Substitutions in a minibinder against a bacterial Fido domain-containing protein

The target is a Fido domain-containing protein from bacteria.

Target sequence: MIQFPTLEEALELHQNLIQHFGGTKGIRDPGLLESALFRPQTGYYKDLAQMAAALMESLLLNHPFVDGNKRTAFFLTDIFLRMNGWKIKIEPQVGYHFIKKNLTGAEVRLPQIDKWIRKHLRRLRSETVS

Starting binder sequence: MTEEEKEKIREAIEEAAEEVAERTGEDLEGILEFLLGGDDSDALEEFYERGALEPLLSFVEFRRRYAR

Here is the predicted structure of the unmutated complex.
Amino acid sequence: MIQFPTLEEALELHQNLIQHFGGTKGIRDPGLLESALFRPQTGYYKDLAQMAAALMESLLLNHPFVDGNKRTAFFLTDIFLRMNGWKIKIEPQVGYHFIKKNLTGAEVRLPQIDKWIRKHLRRLRSETVS
Amino acid sequence: MTEEEKEKIREAIEEAAEEVAERTGEDLEGILEFLLGGDDSDALEEFYERGALEPLLSFVEFRRRYAR
């Protein structure tokens, strides 16, 4: 059974990022955040990587916070994967430049995010469940 | 901030990330620039005032709560 981040968990992450790494507090529209969190749960997406890409895309496009939307989109997606036994592994300089270069315009698209996630997807633990 | 102050802060951040890896086993190298250069982050000024170790440790501990 796939675990999905709750509204409260998304708000906690955003607050953590703003408090520790800077930026302006605030949510522009809680409905846009709820919509982004629901998108991967609609049953349209076939596997964990597609669900993660939908979550990331929706957070980036919906822009629910005053500040920190890119950081929240990336790290909430990573948390979603970690809740389900996976993680995003990023080599130096790759993660920041991918997000900044590919996500600064209105050209963020799910297929590109999906491909990137699959390339960097790693199992969080060994295959033996402990 | 002067360029000298920025370089000093970057060095402190790199040292903090190394200590986080030693203490926790978590490697932040691939995401450090993203944490600091996000949307409209003022992280350099924040680290200048507070030091980088506590924020990075706090982030690692926060993220670990959700690994299941």

All structures and binding effects described here are predicted by computation, not measured in a laboratory.

The first mutant combines D39E and F47Y. Binder D39 lies in a loop near the like-charged target D67, and F47, in helix 3, rests against target F21. Computed binding drops sharply, and no reliable complex is modelled. Glutamate keeps the unfavorable charge and tyrosine adds a hydroxyl near a nonpolar contact, so either could be responsible.

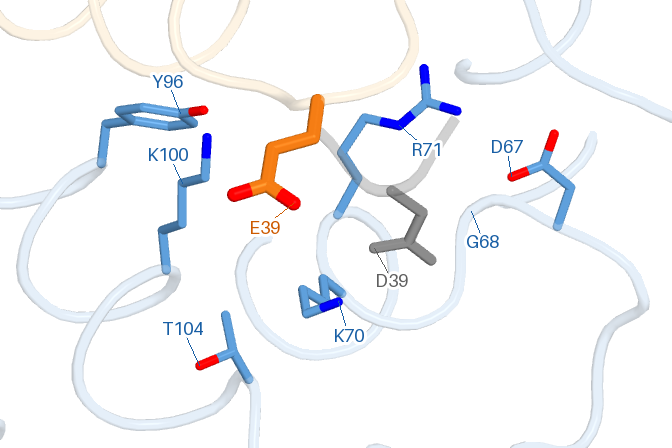
D39E overlaid on the earlier pose near target D67, K70 and R71, with the old side chain gray, the new one orange and target residues blue. Each close-up shows one of several predicted models, with close polar atoms joined by dashes; the text follows the consensus of the predictions, so the two can differ.

Next come F59T and Y66I, both in helix 4. Binder F59 sits against target L17, F21 and F75, while Y66 touches target E9 and I79 and hydrogen-bonds to E12. This mutant is a much poorer predicted binder, with no dependable pose. Small, polar threonine is probably a poor match for the hydrophobic patch, though losing the ring at 66 may also matter.

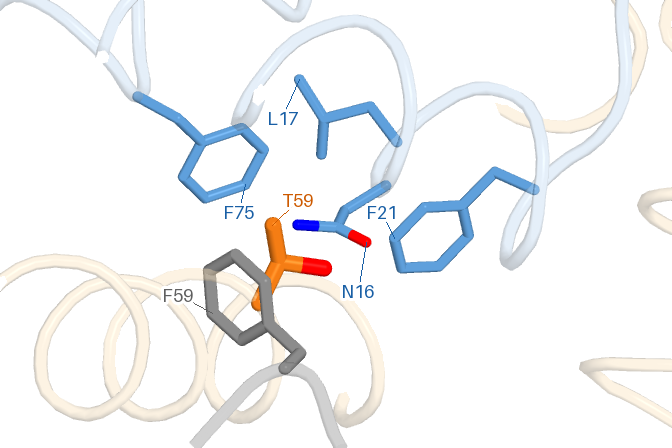
F59T with target N16, L17, F21 and F75.

Another mutant carries F34W, L35V and F59W. In helix 2, binder F34 lies among target K70, R71, F74, F75, Y96 and I99, and L35 meets F21 and F75, which F59 also covers. Predicted binding is greatly reduced, and the binder's placement becomes uncertain. The tryptophans may crowd the interface, while valine has less reach than leucine and suits a helix less well.

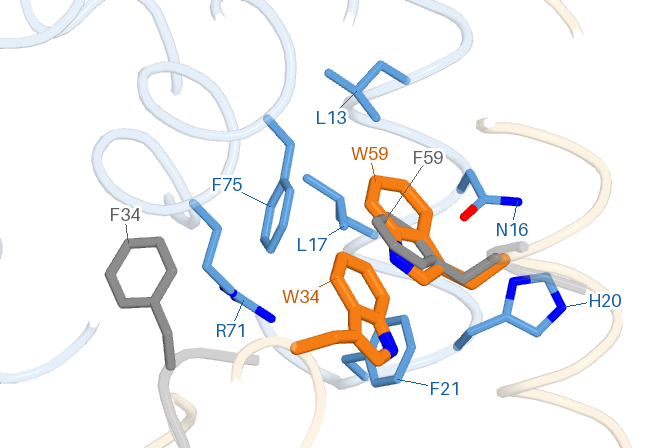
F34W and F59W overlaid on the earlier pose, with target L17, F21, R71 and F75.

D39E, beside target D67, is now paired with R63L. Binder R63, in helix 4, forms a salt bridge with target D78 and lies against the like-charged R82. The pair is predicted to weaken binding severely, leaving no trustworthy pose. Leucine cannot form the salt bridge, a plausible cost, but D39E is not ruled out.

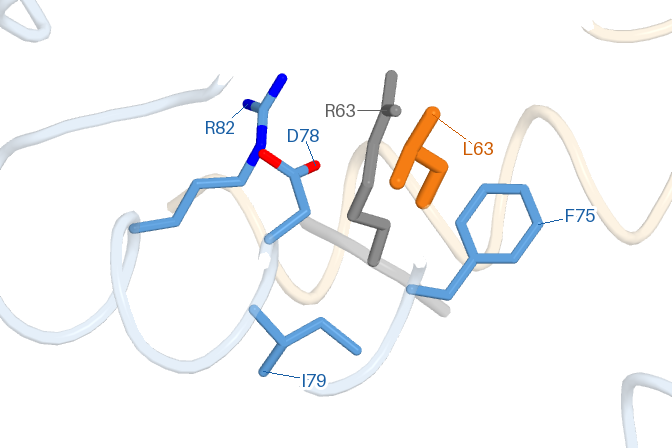
R63L with target F75, D78, I79 and R82.

G30P, P55S and Y66F are tried together. Binder G30, in a loop, only grazes target I90 through Q93, P55 in helix 4 touches target H20 and F21, and Y66 contacts target E9, E12 and I79. Predicted binding is improved, and this becomes the best design so far. P30 now nestles against target I90, E91 and P92, and S55 hydrogen-bonds to target H20. F66 gives up the hydrogen bond to E12 but stays on E9 and I79. A stiffer, better-packed loop and the new polar contact could both help, though the gain belongs to the three substitutions as a group.

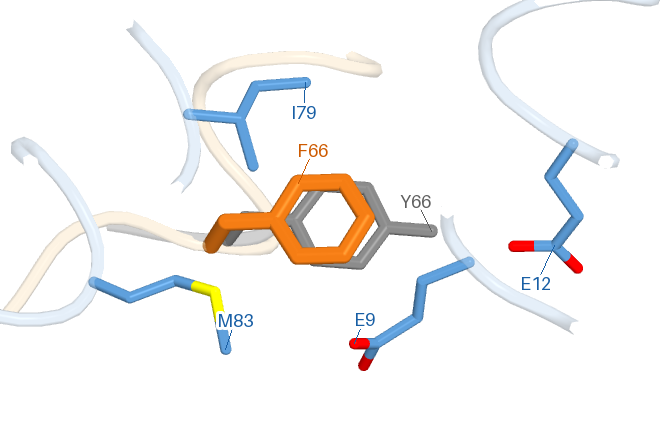
Y66F with target E9, E12, I79 and M83.

On that design, F34R, L35H and S55T are combined. Binder F34 occupies the site around target F74, Y96 and I99, L35 touches target F21 and F75 and bonds through its backbone to R71, and S55 bonds to target H20. Predicted binding is far weaker, and no convincing complex forms. The likely problem is polar side chains on a hydrophobic surface, including a positive charge where target K70 and R71 already lie.

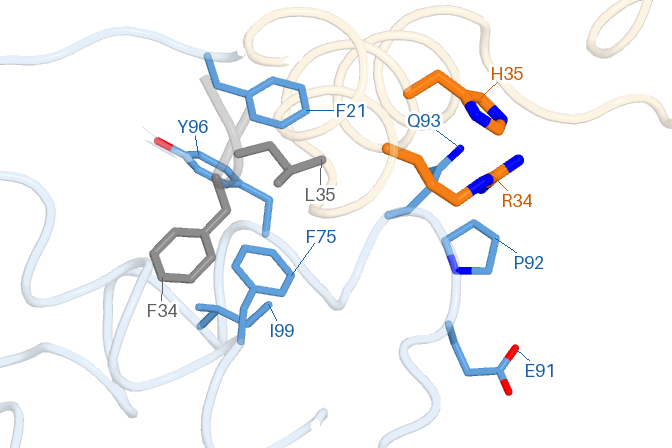
F34R and L35H overlaid on the earlier pose, with target F21, F75, Y96 and I99.

F47Y and R50Q both alter helix 3, where binder F47 leans on target F21 and R50 hydrogen-bonds to the backbone of target Q19. Computed binding goes down. Neither new residue keeps a stable contact with the target, and added contacts from binder S55 to target F21 and binder R68 to target N84 do not compensate. Helix 3 appears to lose its hold, perhaps because glutamine is shorter or tyrosine more polar.

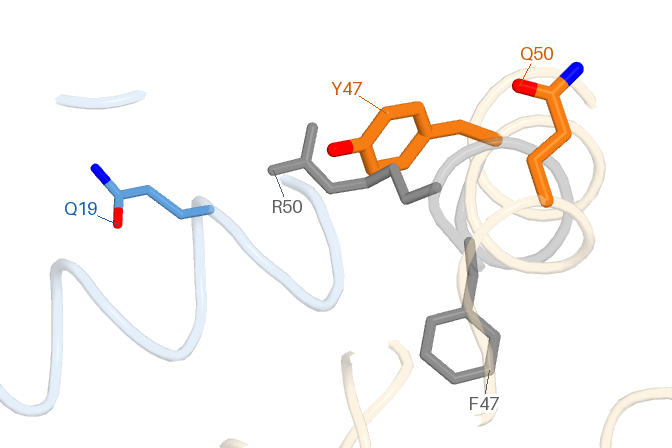
R50Q and F47Y near target Q19, with the old binder overlaid on the new pose.

The next substitutions are L36Y, S58N and F62I. Binder L36 touches target F21, S58 hydrogen-bonds to target H20, and F62 lies across target E12, L13, N16 and I79. The result is a far poorer predicted binder without a settled pose. Larger residues at 36 and 58 may not fit, and isoleucine offers less surface than the ring at 62.

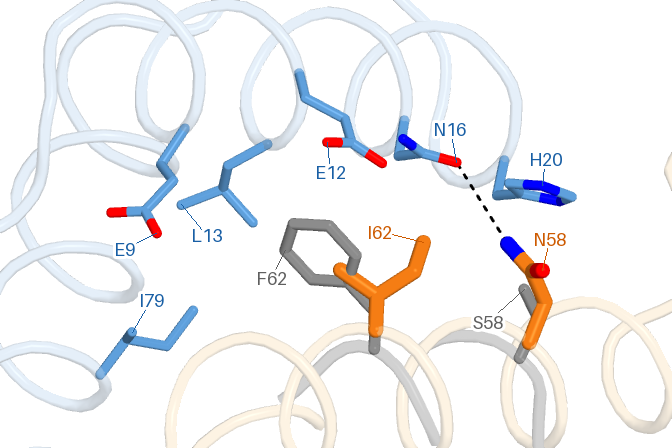
F62I and S58N with target E12, L13, N16, H20 and I79.

F59I and F66S replace the binder rings that cover target L17, F21 and F75 and target E9 and I79, respectively. Predicted binding falls steeply, and the complex cannot be modelled reliably. Isoleucine at least remains hydrophobic, whereas serine removes most of the packing surface at 66, making F66S the likelier cause.

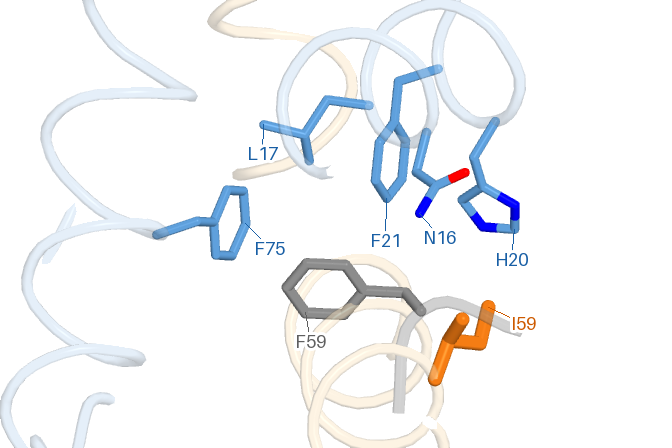
F59I with target L17, H20, F21 and F75.

A52P and E61R change helix 4 residues that have no lasting contact with the target. Computed binding goes up, and the mutant takes over as the best design so far. Neither new residue engages the target, so contacts do not explain the gain. Proline may steady the start of the helix, or the charge reversal may favor association.

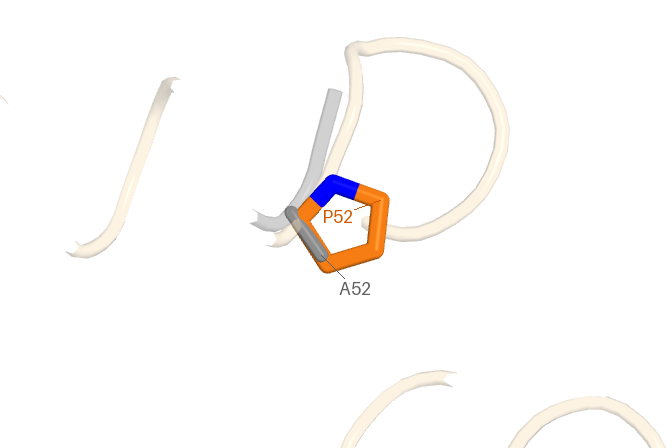
A52P, with no target residue close enough to be drawn.

P52V is then combined with F59L. Binder P52 is clear of the target, while F59 sits on target L17, F21 and F75. Predicted binding is much weaker, with no credible pose. Leucine may fit the patch less well than a ring, or valine may disturb the start of helix 4.

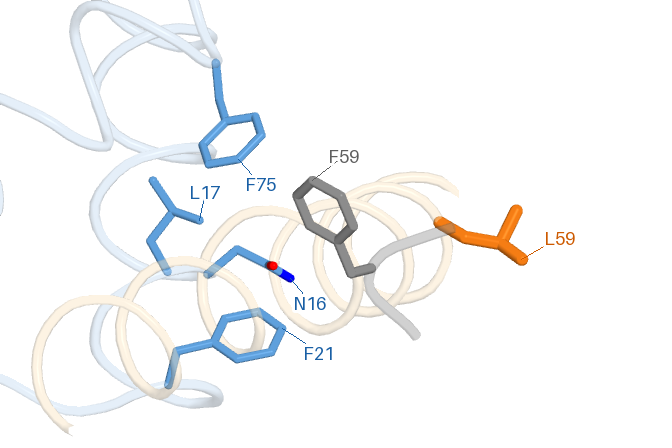
F59L overlaid on the earlier pose, with target N16, L17, F21 and F75.

E29Y, in a loop, and E45R, in helix 3, replace binder glutamates that make no consistent target contact at this stage. This mutant is a better predicted binder and is kept as the best design so far. The new side chains also stay off the target, but binder R50 and S58 now press against target H20, while P30 loses touch with target E91. The benefit seems indirect, possibly reflecting reduced negative charge or a small adjustment of the helices.

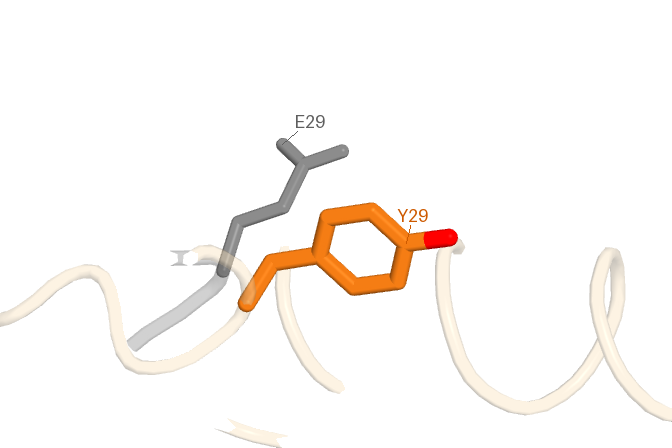
E29Y, with no target residue near enough to show.

E33A and R63L follow. Binder E33 rests on target Y96, and R63 pairs with target D78 beside R82. The substitutions are predicted to weaken binding greatly. A33 still touches Y96, and L63 meets target I79 and R82, but the bridge to D78 is gone. Binder F34 also loses target F75 and Y96, and L36 loses F21, despite a new salt bridge between binder E26 and target R82. Both R63L mutants fare badly, suggesting that the bridge matters, although neither isolates it.

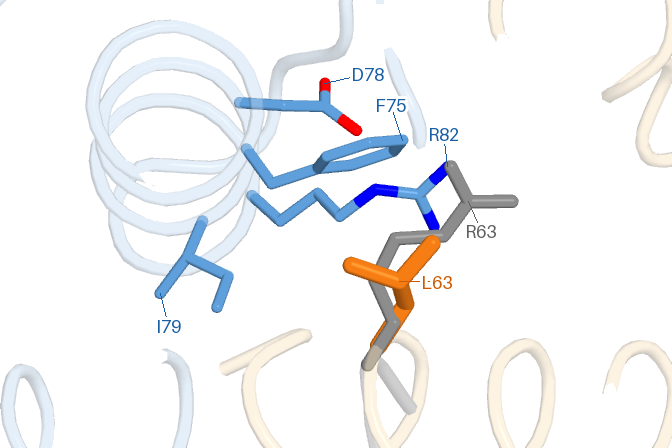
R63L beside target F75, D78, I79 and R82.

P30I and E33W enlarge binder residues that touch target I90 and P92 and target Y96, respectively. Computed binding goes down a long way. I30 reaches target F74, F75, I90 and I99, and W33 touches P92 and Y96. However, binder F34 leaves Y96, I31 trades I90 for F21, and L35 loses its backbone bond to R71. The added bulk, or the loss of proline's rigidity, seems to displace neighbors that were well seated.

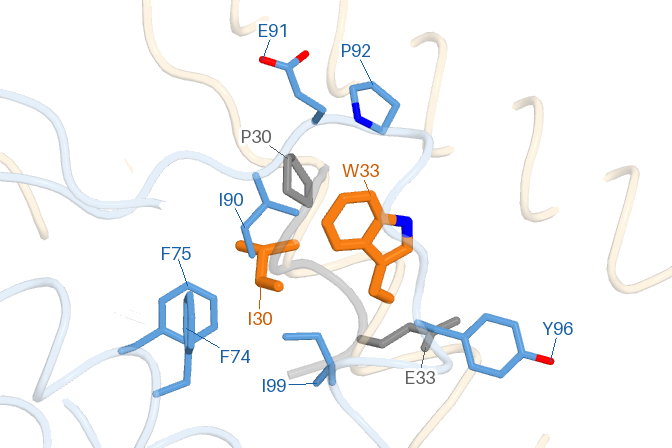
P30I and E33W with target F74, I90, P92, Y96 and I99, the old binder overlaid on the new pose.

F59I is now paired with A67V. Binder F59 covers target L17, F21 and F75, and A67, near the chain's end, only brushes target R82 and L124. Predicted binding is essentially unchanged, and the mutant is not carried forward. I59 keeps the same partners and V67 settles against R82 and L124, while binder F34 loses target F75 and R68 loses its backbone bond to R82. Isoleucine can therefore serve at 59 in this setting. That adds to the suspicion on F66S earlier, though V67 could be masking a cost.

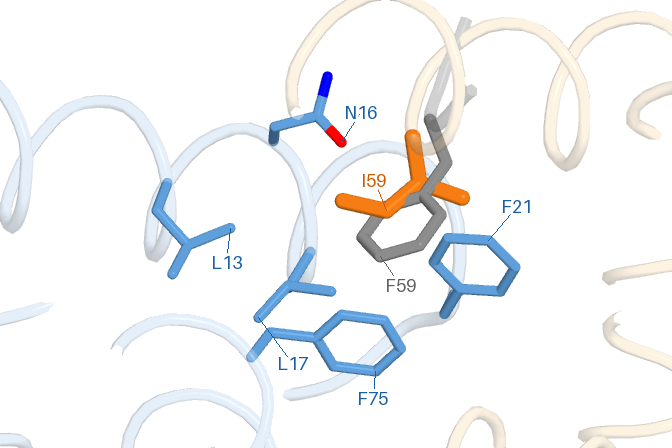
F59I beside target L13, L17, F21 and F75.

L35Y, F47Y and R50E all change binder residues that touch target F21. L35 also meets target F75 and R71, and R50 lies against target H20 and bonds to its backbone. Predicted binding is strongly reduced. The binder shifts, Y35 retains only F21, Y47 touches H20 and F21, and E50 makes no stable contact. Binder L36 loses F21 and S58 its packing on H20, while new contacts appear around target P92 to G95. Extra bulk at 35 and the loss of arginine's reach may together unseat the binder.

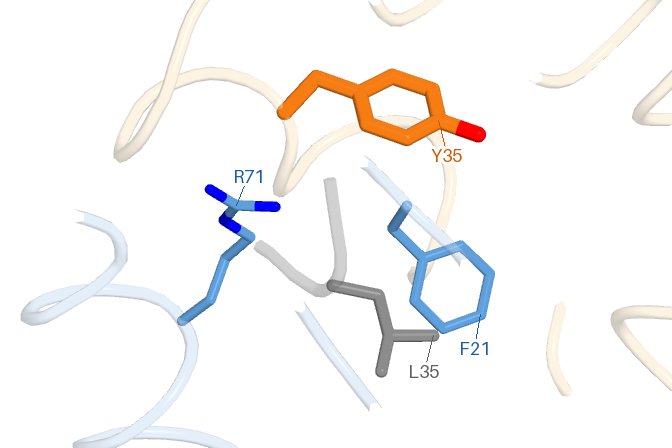
L35Y with target F21 and R71, the old binder overlaid on the new pose.

The best design overall carries E29Y, G30P, E45R, A52P, P55S, E61R and Y66F. It is a far better predicted binder than the start, with a confidently modelled interface.

Final binder sequence: MTEEEKEKIREAIEEAAEEVAERTGEDLYPILEFLLGGDDSDALREFYERGPLESLLSFVRFRRRFAR

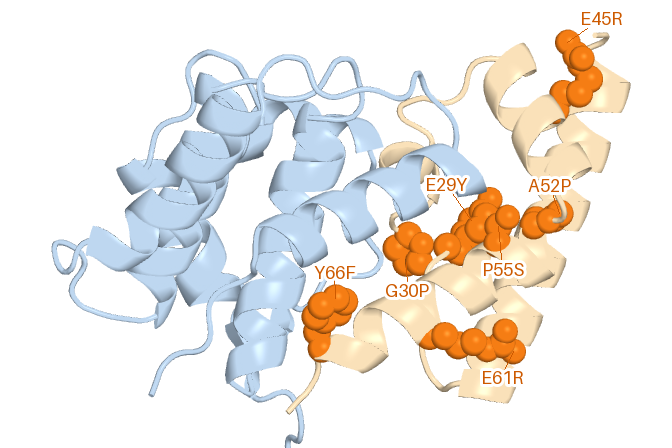
The final complex, with the target pale blue, the binder pale orange and side chains that differ from the start as orange spheres.

The predictions favor a closely fitted hydrophobic core. Binder F34 fills the site around target F74, F75, Y96 and I99, while L35, L36, F47, L56 and F59 surround target F21. Position 59 suits phenylalanine and can tolerate isoleucine. Rings at 62 and 66 cover the surface around target L13 and I79, and proline at 30 fits against target I90 and P92.

Around that core, the predictions favor serines at binder 55 and 58 and arginine at 50 for target H20, with R63 and R65 pairing with target D78 and E12. Proline at 52 and replacing the glutamates at 29, 45 and 61 accompany predicted gains without direct contact. The models disfavor mutants that bring polar or bulkier residues into the core, strip the ring from 62 or 66, introduce tyrosine at 47, or remove arginine from 50 or 63. Because every mutant combines substitutions, these are patterns rather than isolated effects.